Side-chain changes in a minibinder for a DUF1573 protein

The target was a DUF1573 domain-containing protein from Bacteroidota.

Target sequence: MKNISITIFTLISFFFISCQQSASKKVNNNKAEITSTSNTQTNANAPVMTFDRVSHDFGTIKEGETVETEFTFTNTGKSDLIIVDARGSCGCTVPKYPKNTPIAPGKSEVIKVRFDSSGKPNLQQKTVTISANTSSGREMLRIKAMVTPDADQQRQREEQARARQNSNN

Starting binder sequence: SFERRADRVIRLARRLARRLRGEPDPRRVVREGRRLRRELRDDPGAPSNPEDREIELRILRALLVQDFDRRGFDPALVDEVFAD

Computed backbone of the complex, before any changes:
């Protein structure tokens, strides 16, 4: 705030501004550098995660199966992409991904998503939320499966439901 | 390990962004970014391996670019953090 005020008021006194001006964006230039040529990626917009697909349908699986798919993405932005976190909407949905690793513009990588259907019968729809340095800060993937109930597990669930109803009177 | 170091760099960059939330002067944010870069360089836990040092700088730069974008600052000013 003070620096902005000084900059505005010292238009006539360019000595302060000219020192900073000569060092500013032109330092990226042919000075040394980390010059305009070598470091032009620092002028880039935020990285962009561009996925080949953002949803996956495992189809019909049997309760108790663990299934896995991969989502391929490319950094189509102009600066390095950093994925800092990725989480499933439940403990049953576990992503594996390149955490805290710079992914250069144009480079492709994979997010593996594992789904454990134990205790998860019928239609299951889950999300993976990815936290990254993209403009939105968050990207989302979706999976679904139709989980054929295991007969023994279904019987146990029904018995548990009856037991809870009885204990409540 | 380097995984713990990368986490630390990210936490420190995010703490800087929070501390300077609402700061209207890009030069203040550049100065604070330079201070953080130097502290990371001079820290006894800094990687001795040149490749890991470079990865650390790439992580810092990427987070500062994100922060400048969110503030509406010119992202090219992030170069100033690394210029000296």
């Amino acid at each position: 705030m003070k620096n902005i005020s000084i900059t505005i008021f010292t238009l006539i006194s360019f000595f302060f501004i000219s020192c900073q001006q000569s060092a500013s964006k032109k330092v990226n230039n042919n000075k040394a550098e980390i010059t305009s040529t070598s470091n032009t990626q620092t002028n880039a917009n935020a990285p962009v995660m561009t996925f080949d697909r953002v949803s996956h349908d495992f189809g019909t699986i049997k309760e108790g199966e663990t299934v896995e798919t991969e989502f391929t993405f490319t950094n189509t932005g102009k600066s390095d992409l950093i994925i800092v976190d990725a989480r499933g909407s439940c403990g049953c949905t576990v992503p594996k991904y390149p955490k805290n690793t710079p992914i250069a513009p144009g480079k492709s990588e994979v997010i593996k998503v594992r789904f454990d259907s134990s205790g998860k019968p019928n239609l299951q729809q889950k999300t993976v939320t990815i936290s990254a340095n993209t403009s939105s800060g968050r990207e989302m993937l979706r999976i679904k499966a139709m989980v054929t109930p295991d007969a023994d597990q279904q019987r146990q669930r029904e018995e548990q439901a009856r037991a809870r109803q009885n204990s409540n009177n | 390990s380097f995984e713990r170091r990368a986490d630390r760099v990210i936490r420190l960059a995010r703490r800087l962004a929070r501390r300077l939330r609402g700061e209207p002067d890009p030069r203040r944010v550049v100065r604070e970014g330079r201070r953080l870069r130097r502290e990371l360089r001079d820290d006894p836990g800094a990687p001795s391996n040149p490749e890991d040092r470079e990865i650390e700088l790439r992580i810092l730069r990427a987070l500062l670019v994100q922060d400048f974008d969110r503030r509406g600052f010119d992202p090219a000013l992030v170069d100033e953090v690394f210029a000296d």

All structures and binding effects described here were predicted by computation, not measured in a laboratory.

Trial 1 made three changes to the starting binder: E to L at position 23 and A to I at position 83, both in loops, and R to A at position 61 in helix 3. None of the original residues kept in contact with the target. Predicted binding was much weaker, and the variant could not be placed reliably. The contacts did not explain why.

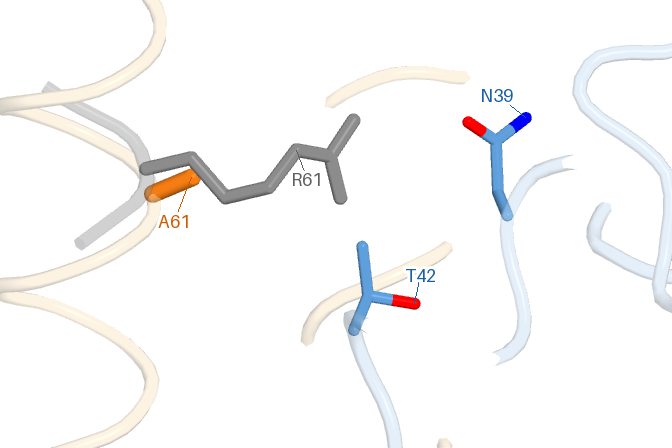
R to A at binder position 61, with the old side chain in gray, the new one in orange and target N39 and T42 in blue. Dashes in these pictures mark polar contacts in a single prediction; the text goes by what most predictions agree on, which may be fewer bonds.

Trial 2 changed D to Q at position 7 in helix 1 and R to P at loop position 21. D7 had hydrogen-bonded to target N100, while R21 had no regular partner. The variant was inferior by the score. Q7 only grazed target K99 and N100. The binder shifted, bringing its F2 and E3 to target N100 and its A62 backbone to target N133, but these gains may not have offset the lost D7 bond.

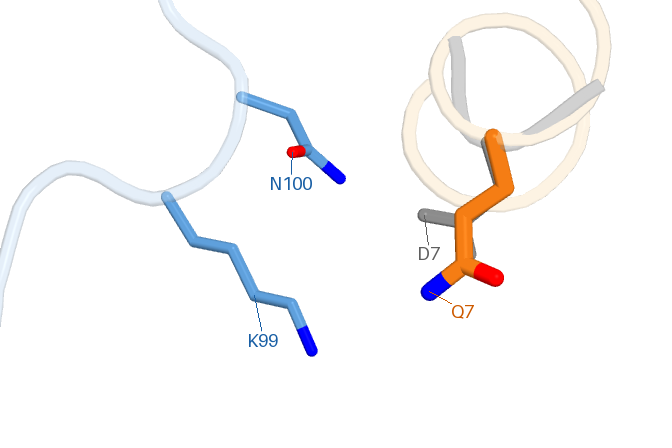
D to Q at binder position 7, with target K99 and N100.

In trial 3, D to A at position 7 accompanied R to P at position 27 in helix 2. Only D7 had engaged the target, through N100. Predicted binding became far weaker, with no dependable binding geometry. An alanine side chain cannot hydrogen-bond and proline tends to disrupt helices, so either could have been responsible.

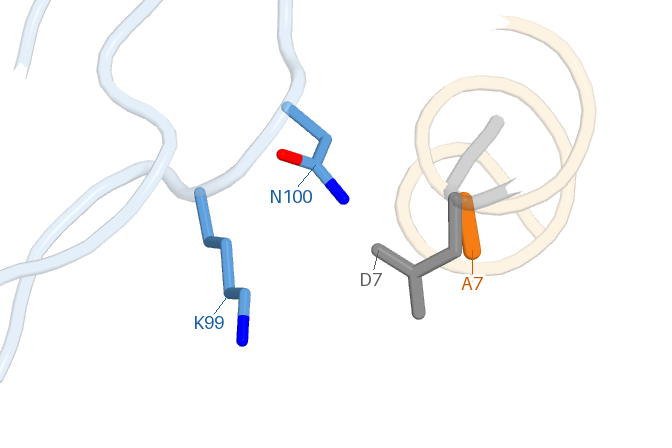
D to A at binder position 7, with target K99 and N100.

Trial 4 changed R to K at position 27 and R to D at position 61, neither a lasting contact site. By the score, the result was inferior. The binder moved, although neither replacement engaged the target. Every variant that replaced R61 had so far fared poorly, perhaps reflecting a role within the binder, but that change was never isolated.

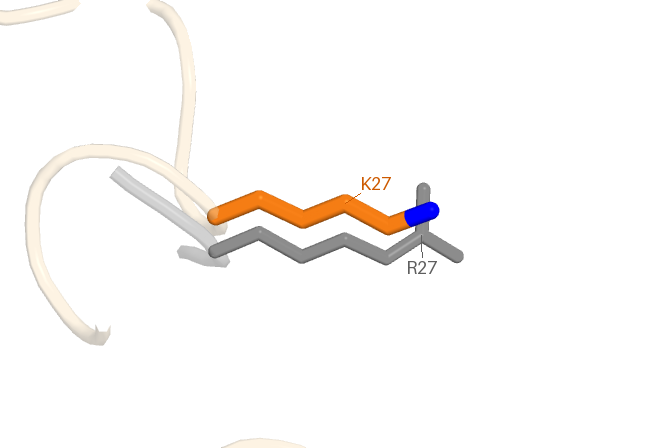
R to K at binder position 27, with no target residue near enough to draw.

Trial 5 combined R to L at position 14 in helix 1 with E to L at position 80 in helix 4. R14 had rested against V84 in a target strand, while E80 had no consistent contact. Much weaker binding was predicted, and the binder's placement was uncertain. Exchanging two charged residues for hydrophobic ones may have unsettled its helical surface.

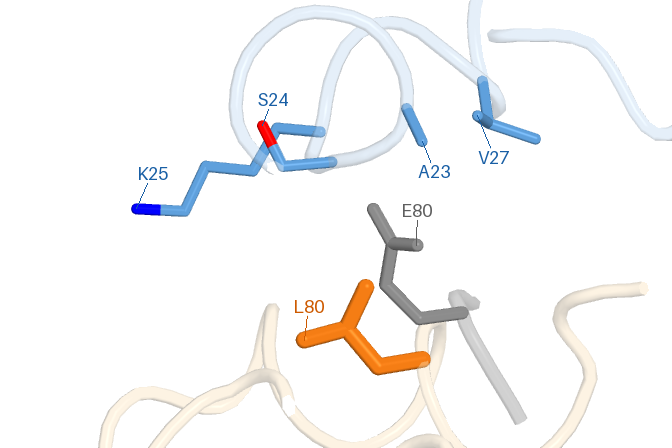
E to L at binder position 80, with target A23, S24, K25 and V27.

Trial 6 changed D to Q at loop position 25 and D to N at position 69 in helix 3. D69 had brushed target N45 and A46, and D25 had no stable partner. This design was far inferior by the score and yielded no trustworthy complex. Both changes removed a negative charge, but such sparse contacts offered no explanation.

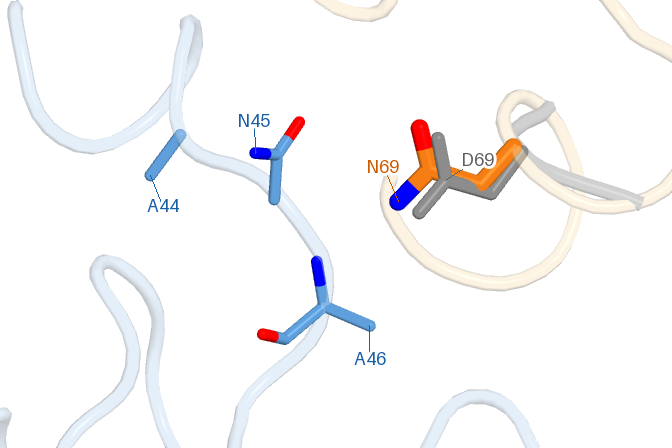
D to N at binder position 69, with target A44, N45 and A46.

Trial 7 paired E to L at position 23 with R to L at position 61, both outside the regular contacts. Predicted binding was much weaker, again without a reliable placement. As in trial 1, hydrophobic residues had replaced charges that may have supported the binder's fold.

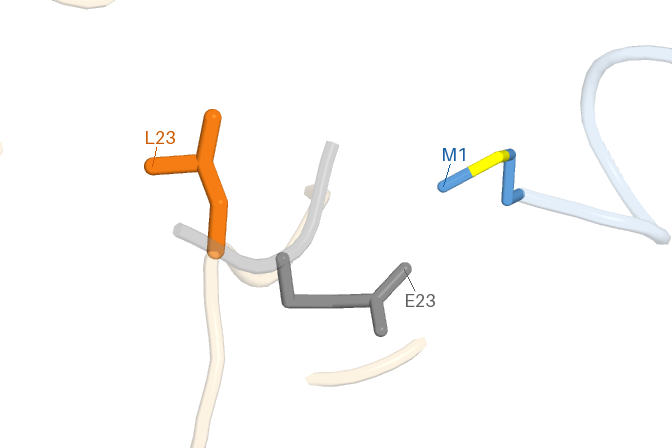
E to L at binder position 23, with target M1.

Trial 8 changed R to V at position 27 and D to E at position 79 in helix 4. Neither old residue had held on to the target. Predicted binding was essentially unchanged. The binder shifted, but the replacements also stayed out of the interface. The starting design remained the running best.

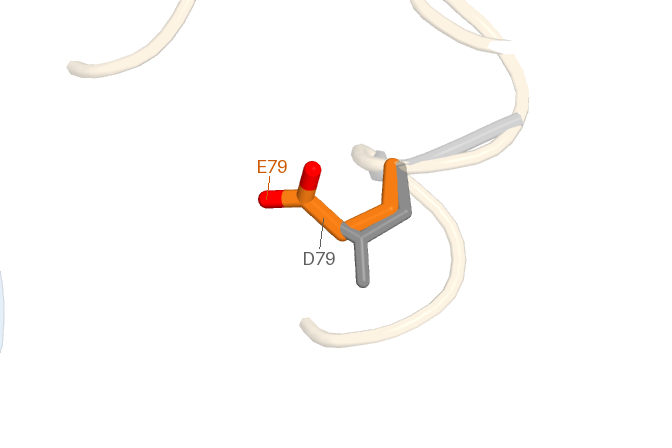
D to E at binder position 79, with no target residue near enough to draw.

Trial 9 changed V to A at position 65 and D to A at position 69, both in helix 3, and F to Y at position 73 in the following loop. Only D69 had reached the target, lightly, at N45 and A46. The variant was superior by the score and became the running best, carrying all three changes forward. None of the new residues made a persistent contact. Smaller side chains may have let the binder settle into its shifted position, though no single change could be credited.

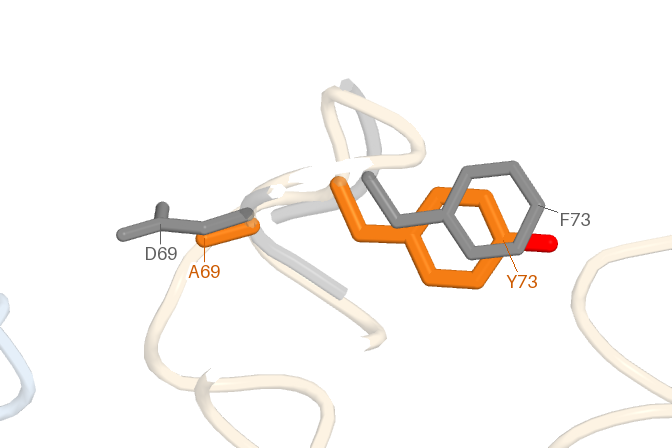
D to A at binder position 69 and F to Y at position 73, with no target residue near enough to draw.

Trial 10 changed A to V at position 65 and A to N at position 69, where neither alanine had a steady partner. Predicted binding was weaker than for the running best. V65 skimmed target N45 and S79, and N69 lay against target T42. The binder moved and its R14 left target V84, so the added bulk may have altered its seating unfavorably.

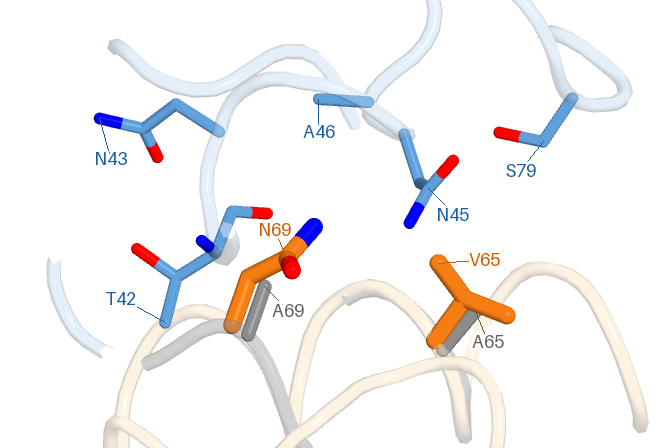
A to N at binder position 69 and A to V at position 65, with target T42, N43, N45, A46 and S79.

Trial 11 tested L to F at position 63 in helix 3 together with A to V at position 65. Neither old side chain had regularly met the target. By the score, the variant was about level with the running best, which was kept. F63 packed against target I82, V84 and N133, while V65 grazed target N45 and S79. As the binder shifted, its Q66 gained a hydrogen bond to the backbone of target T134. These extra contacts brought no clear net benefit.

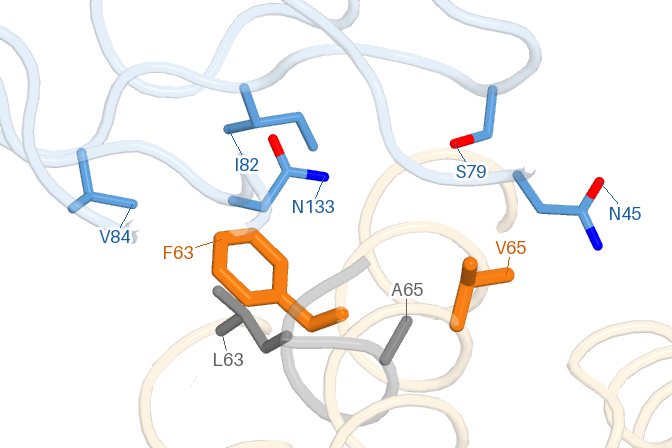
L to F at binder position 63 and A to V at position 65, with target N45, S79, I82, V84 and N133.

Trial 12 changed I to L at position 10 in helix 1 and I to M at position 59 in helix 3. I10 had packed against target V84 and N100, and I59 against target P102. Far weaker binding was predicted, with no well-defined complex. Both replacements were still hydrophobic, suggesting that the branched shape of isoleucine mattered at one or both sites.

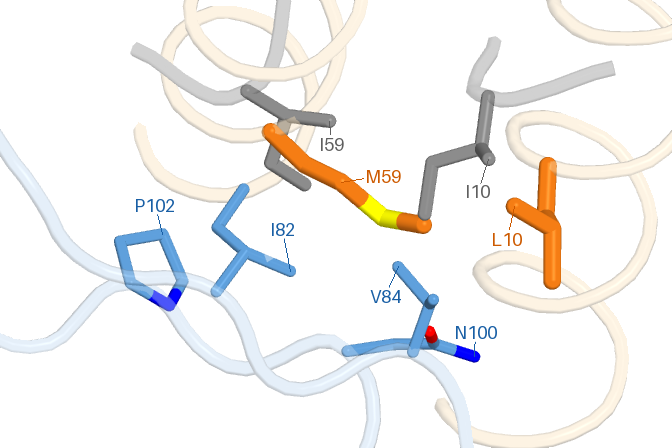
I to M at binder position 59 and I to L at position 10, with target I82, V84, N100 and P102.

Trial 13 changed L to E at position 57 and L to F at position 63, two helix 3 leucines without sustained target contact. Predicted binding was stronger, and both changes entered the running best. E57 stayed out of the interface, while F63 again covered target I82, V84 and N133, and Q66 bonded to the target T134 backbone. In the shifted complex, binder E3 met target K99 and binder A6 met target N100, while I10 left target N100 and R14 left target V84. The large aromatic ring plausibly suited the hydrophobic patch, but trial 11 showed that it did not guarantee a gain.

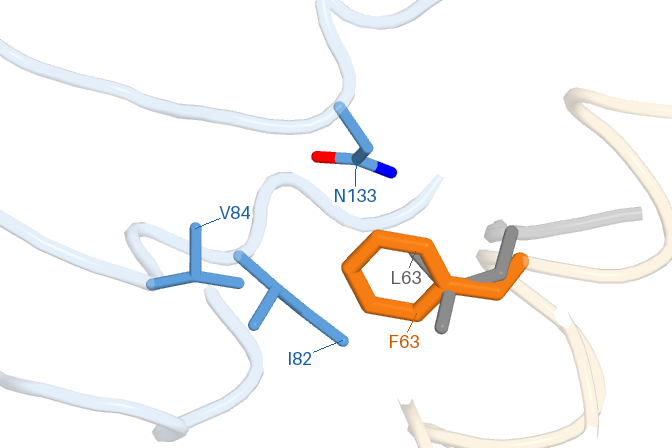
L to F at binder position 63, with target I82, V84 and N133.

Trial 14 introduced F to E at position 63, D to N at loop position 74 and L to M at position 77 in helix 4. Of these, only F63 had a steady hold, on target I82, V84 and N133. The design proved far inferior by the score and could not be positioned with confidence. Putting a charge against a largely hydrophobic patch was the likeliest cause, though it was not tested alone.

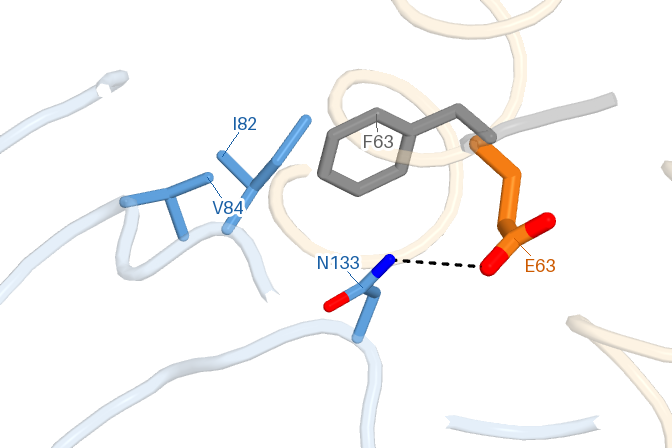
F to E at binder position 63, with target I82, V84 and N133.

Trial 15 changed I to L at position 55 in helix 3, A to D at position 69 and Y to F at position 73. In the running best, I55 lay on target P102, while A69 rested on target T42 and Y73 brushed it. Predicted binding was much weaker. L55 still reached target P102, but D69 only grazed target N43, F73 had no firm contact, and binder E3 left target K99. Losing the packing around target T42 may have contributed.

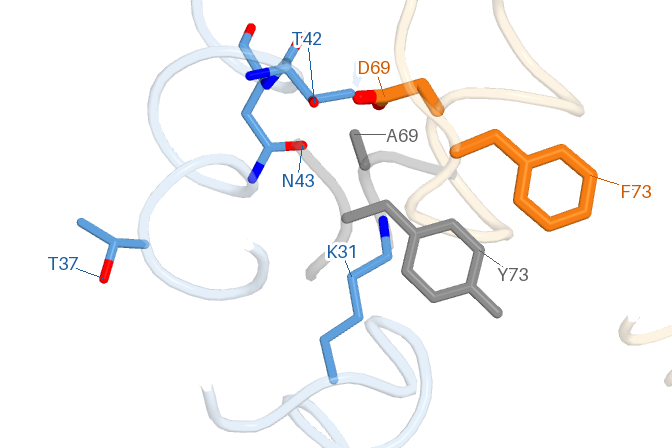
A to D at binder position 69 and Y to F at position 73, with target K31, T37, T42 and N43.

Trial 16 changed D to E at position 7, A to F at position 17 in helix 1 and I to R at position 55. D7 had bonded to target N100, I55 had packed against target P102, and A17 had no regular partner. Predicted binding hardly changed, and the running best stood. E7 formed a salt bridge with target K99, R55 only brushed target T101 and P102, and F17 did not engage. Binder I10 traded target V84 for N100, and binder E3 lost target K99. The new charge pair may have balanced the lost packing.

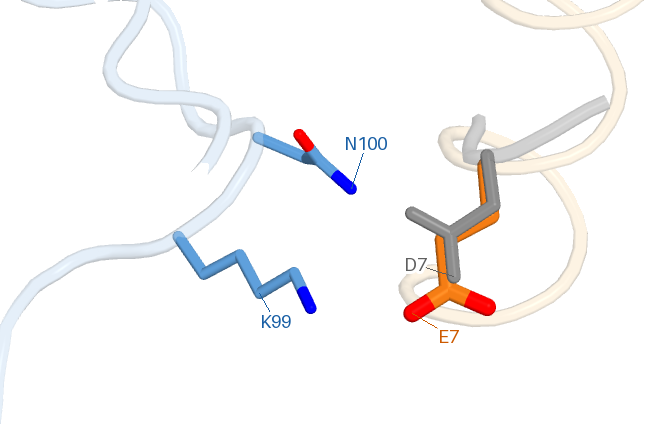
D to E at binder position 7, with target K99 and N100.

Trial 17 changed A to V at position 65 and A to N at position 69, now in a binder carrying E57 and F63. A65 had no lasting contact, and A69 sat against target T42. The variant was superior by the score and became the running best. V65 lightly touched target N45 and S79, N69 grazed target Q41 and A46, and binder I10 regained target N100. The same pair had been unfavorable in trial 10, so its effect apparently depended on how the rest of helix 3 was seated.

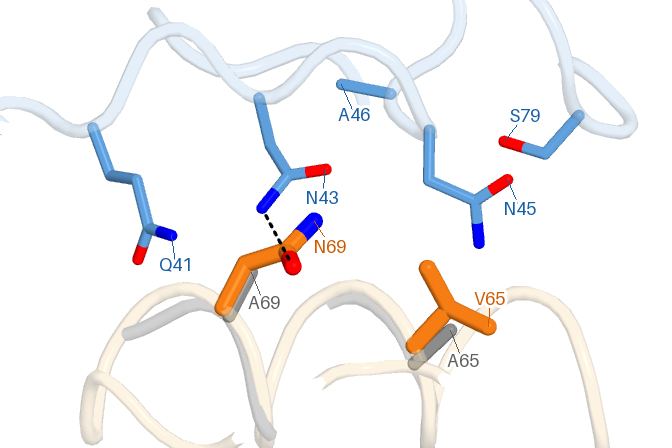
A to N at binder position 69 and A to V at position 65, with target Q41, N43, N45, A46 and S79.

Trial 18 changed A to Q at position 6 in helix 1, D to K at position 7 and G to Y at loop position 72. A6 had packed against target N100 and D7 had hydrogen-bonded to it, while G72 had no steady partner. Much weaker binding was predicted. Q6 still met target N100 and Y72 found no partner, but K7 came close to the likewise positive target K99. The binder shifted, and I10 lost target N100. Charge repulsion was a plausible cause, although losing the loop glycine could also have mattered.

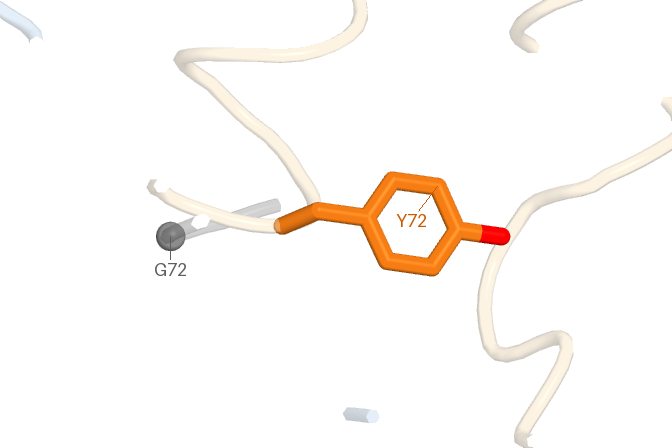
G to Y at binder position 72, with no target residue near enough to draw.

The best design overall came from trial 17. It was far superior to the start by the score, and its interface was predicted with confidence. It retained L to E at position 57, L to F at position 63, D to N at position 69 and F to Y at position 73, with position 65 back to V.

Final binder sequence: SFERRADRVIRLARRLARRLRGEPDPRRVVREGRRLRRELRDDPGAPSNPEDREIEERILRAFLVQDFNRRGYDPALVDEVFAD

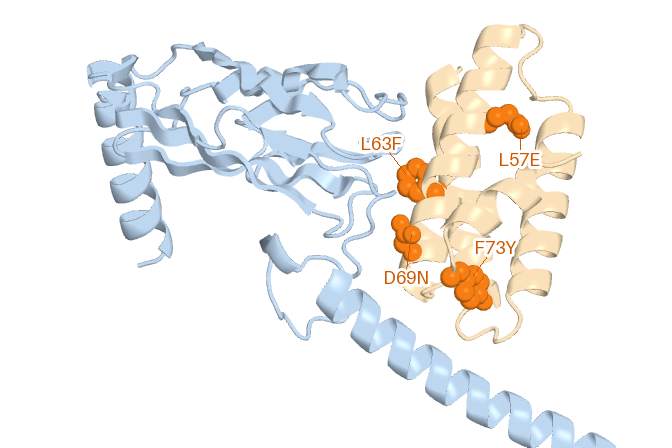
The final complex, with the target in pale blue, the binder in pale orange and side chains that differ from the start as orange spheres.

The predictions favored hydrophobic coverage of target I82, V84 and P102, supplied by binder I10, I55, I59, A62 and an aromatic F63. Polar contacts surrounded this patch. Binder R58 formed a salt bridge with target D80, and Q66 lay against target N133 and bonded to the T134 backbone, though neither position was varied. Near target K99 and N100, the predictions favored an acidic residue at position 7, either D bonding to N100 or E pairing with K99, beside a small A6. At the edge, binder P75 met target N45, and neutral A or N suited position 69, depending on the surrounding sequence.

Since changes always came in groups, the cautions were inferences. The predictions argued against a positive residue at position 7, a negative one at position 63, replacing the isoleucines at positions 10 and 59 together, and assuming that charged residues without target contacts, such as binder R61, were free to change.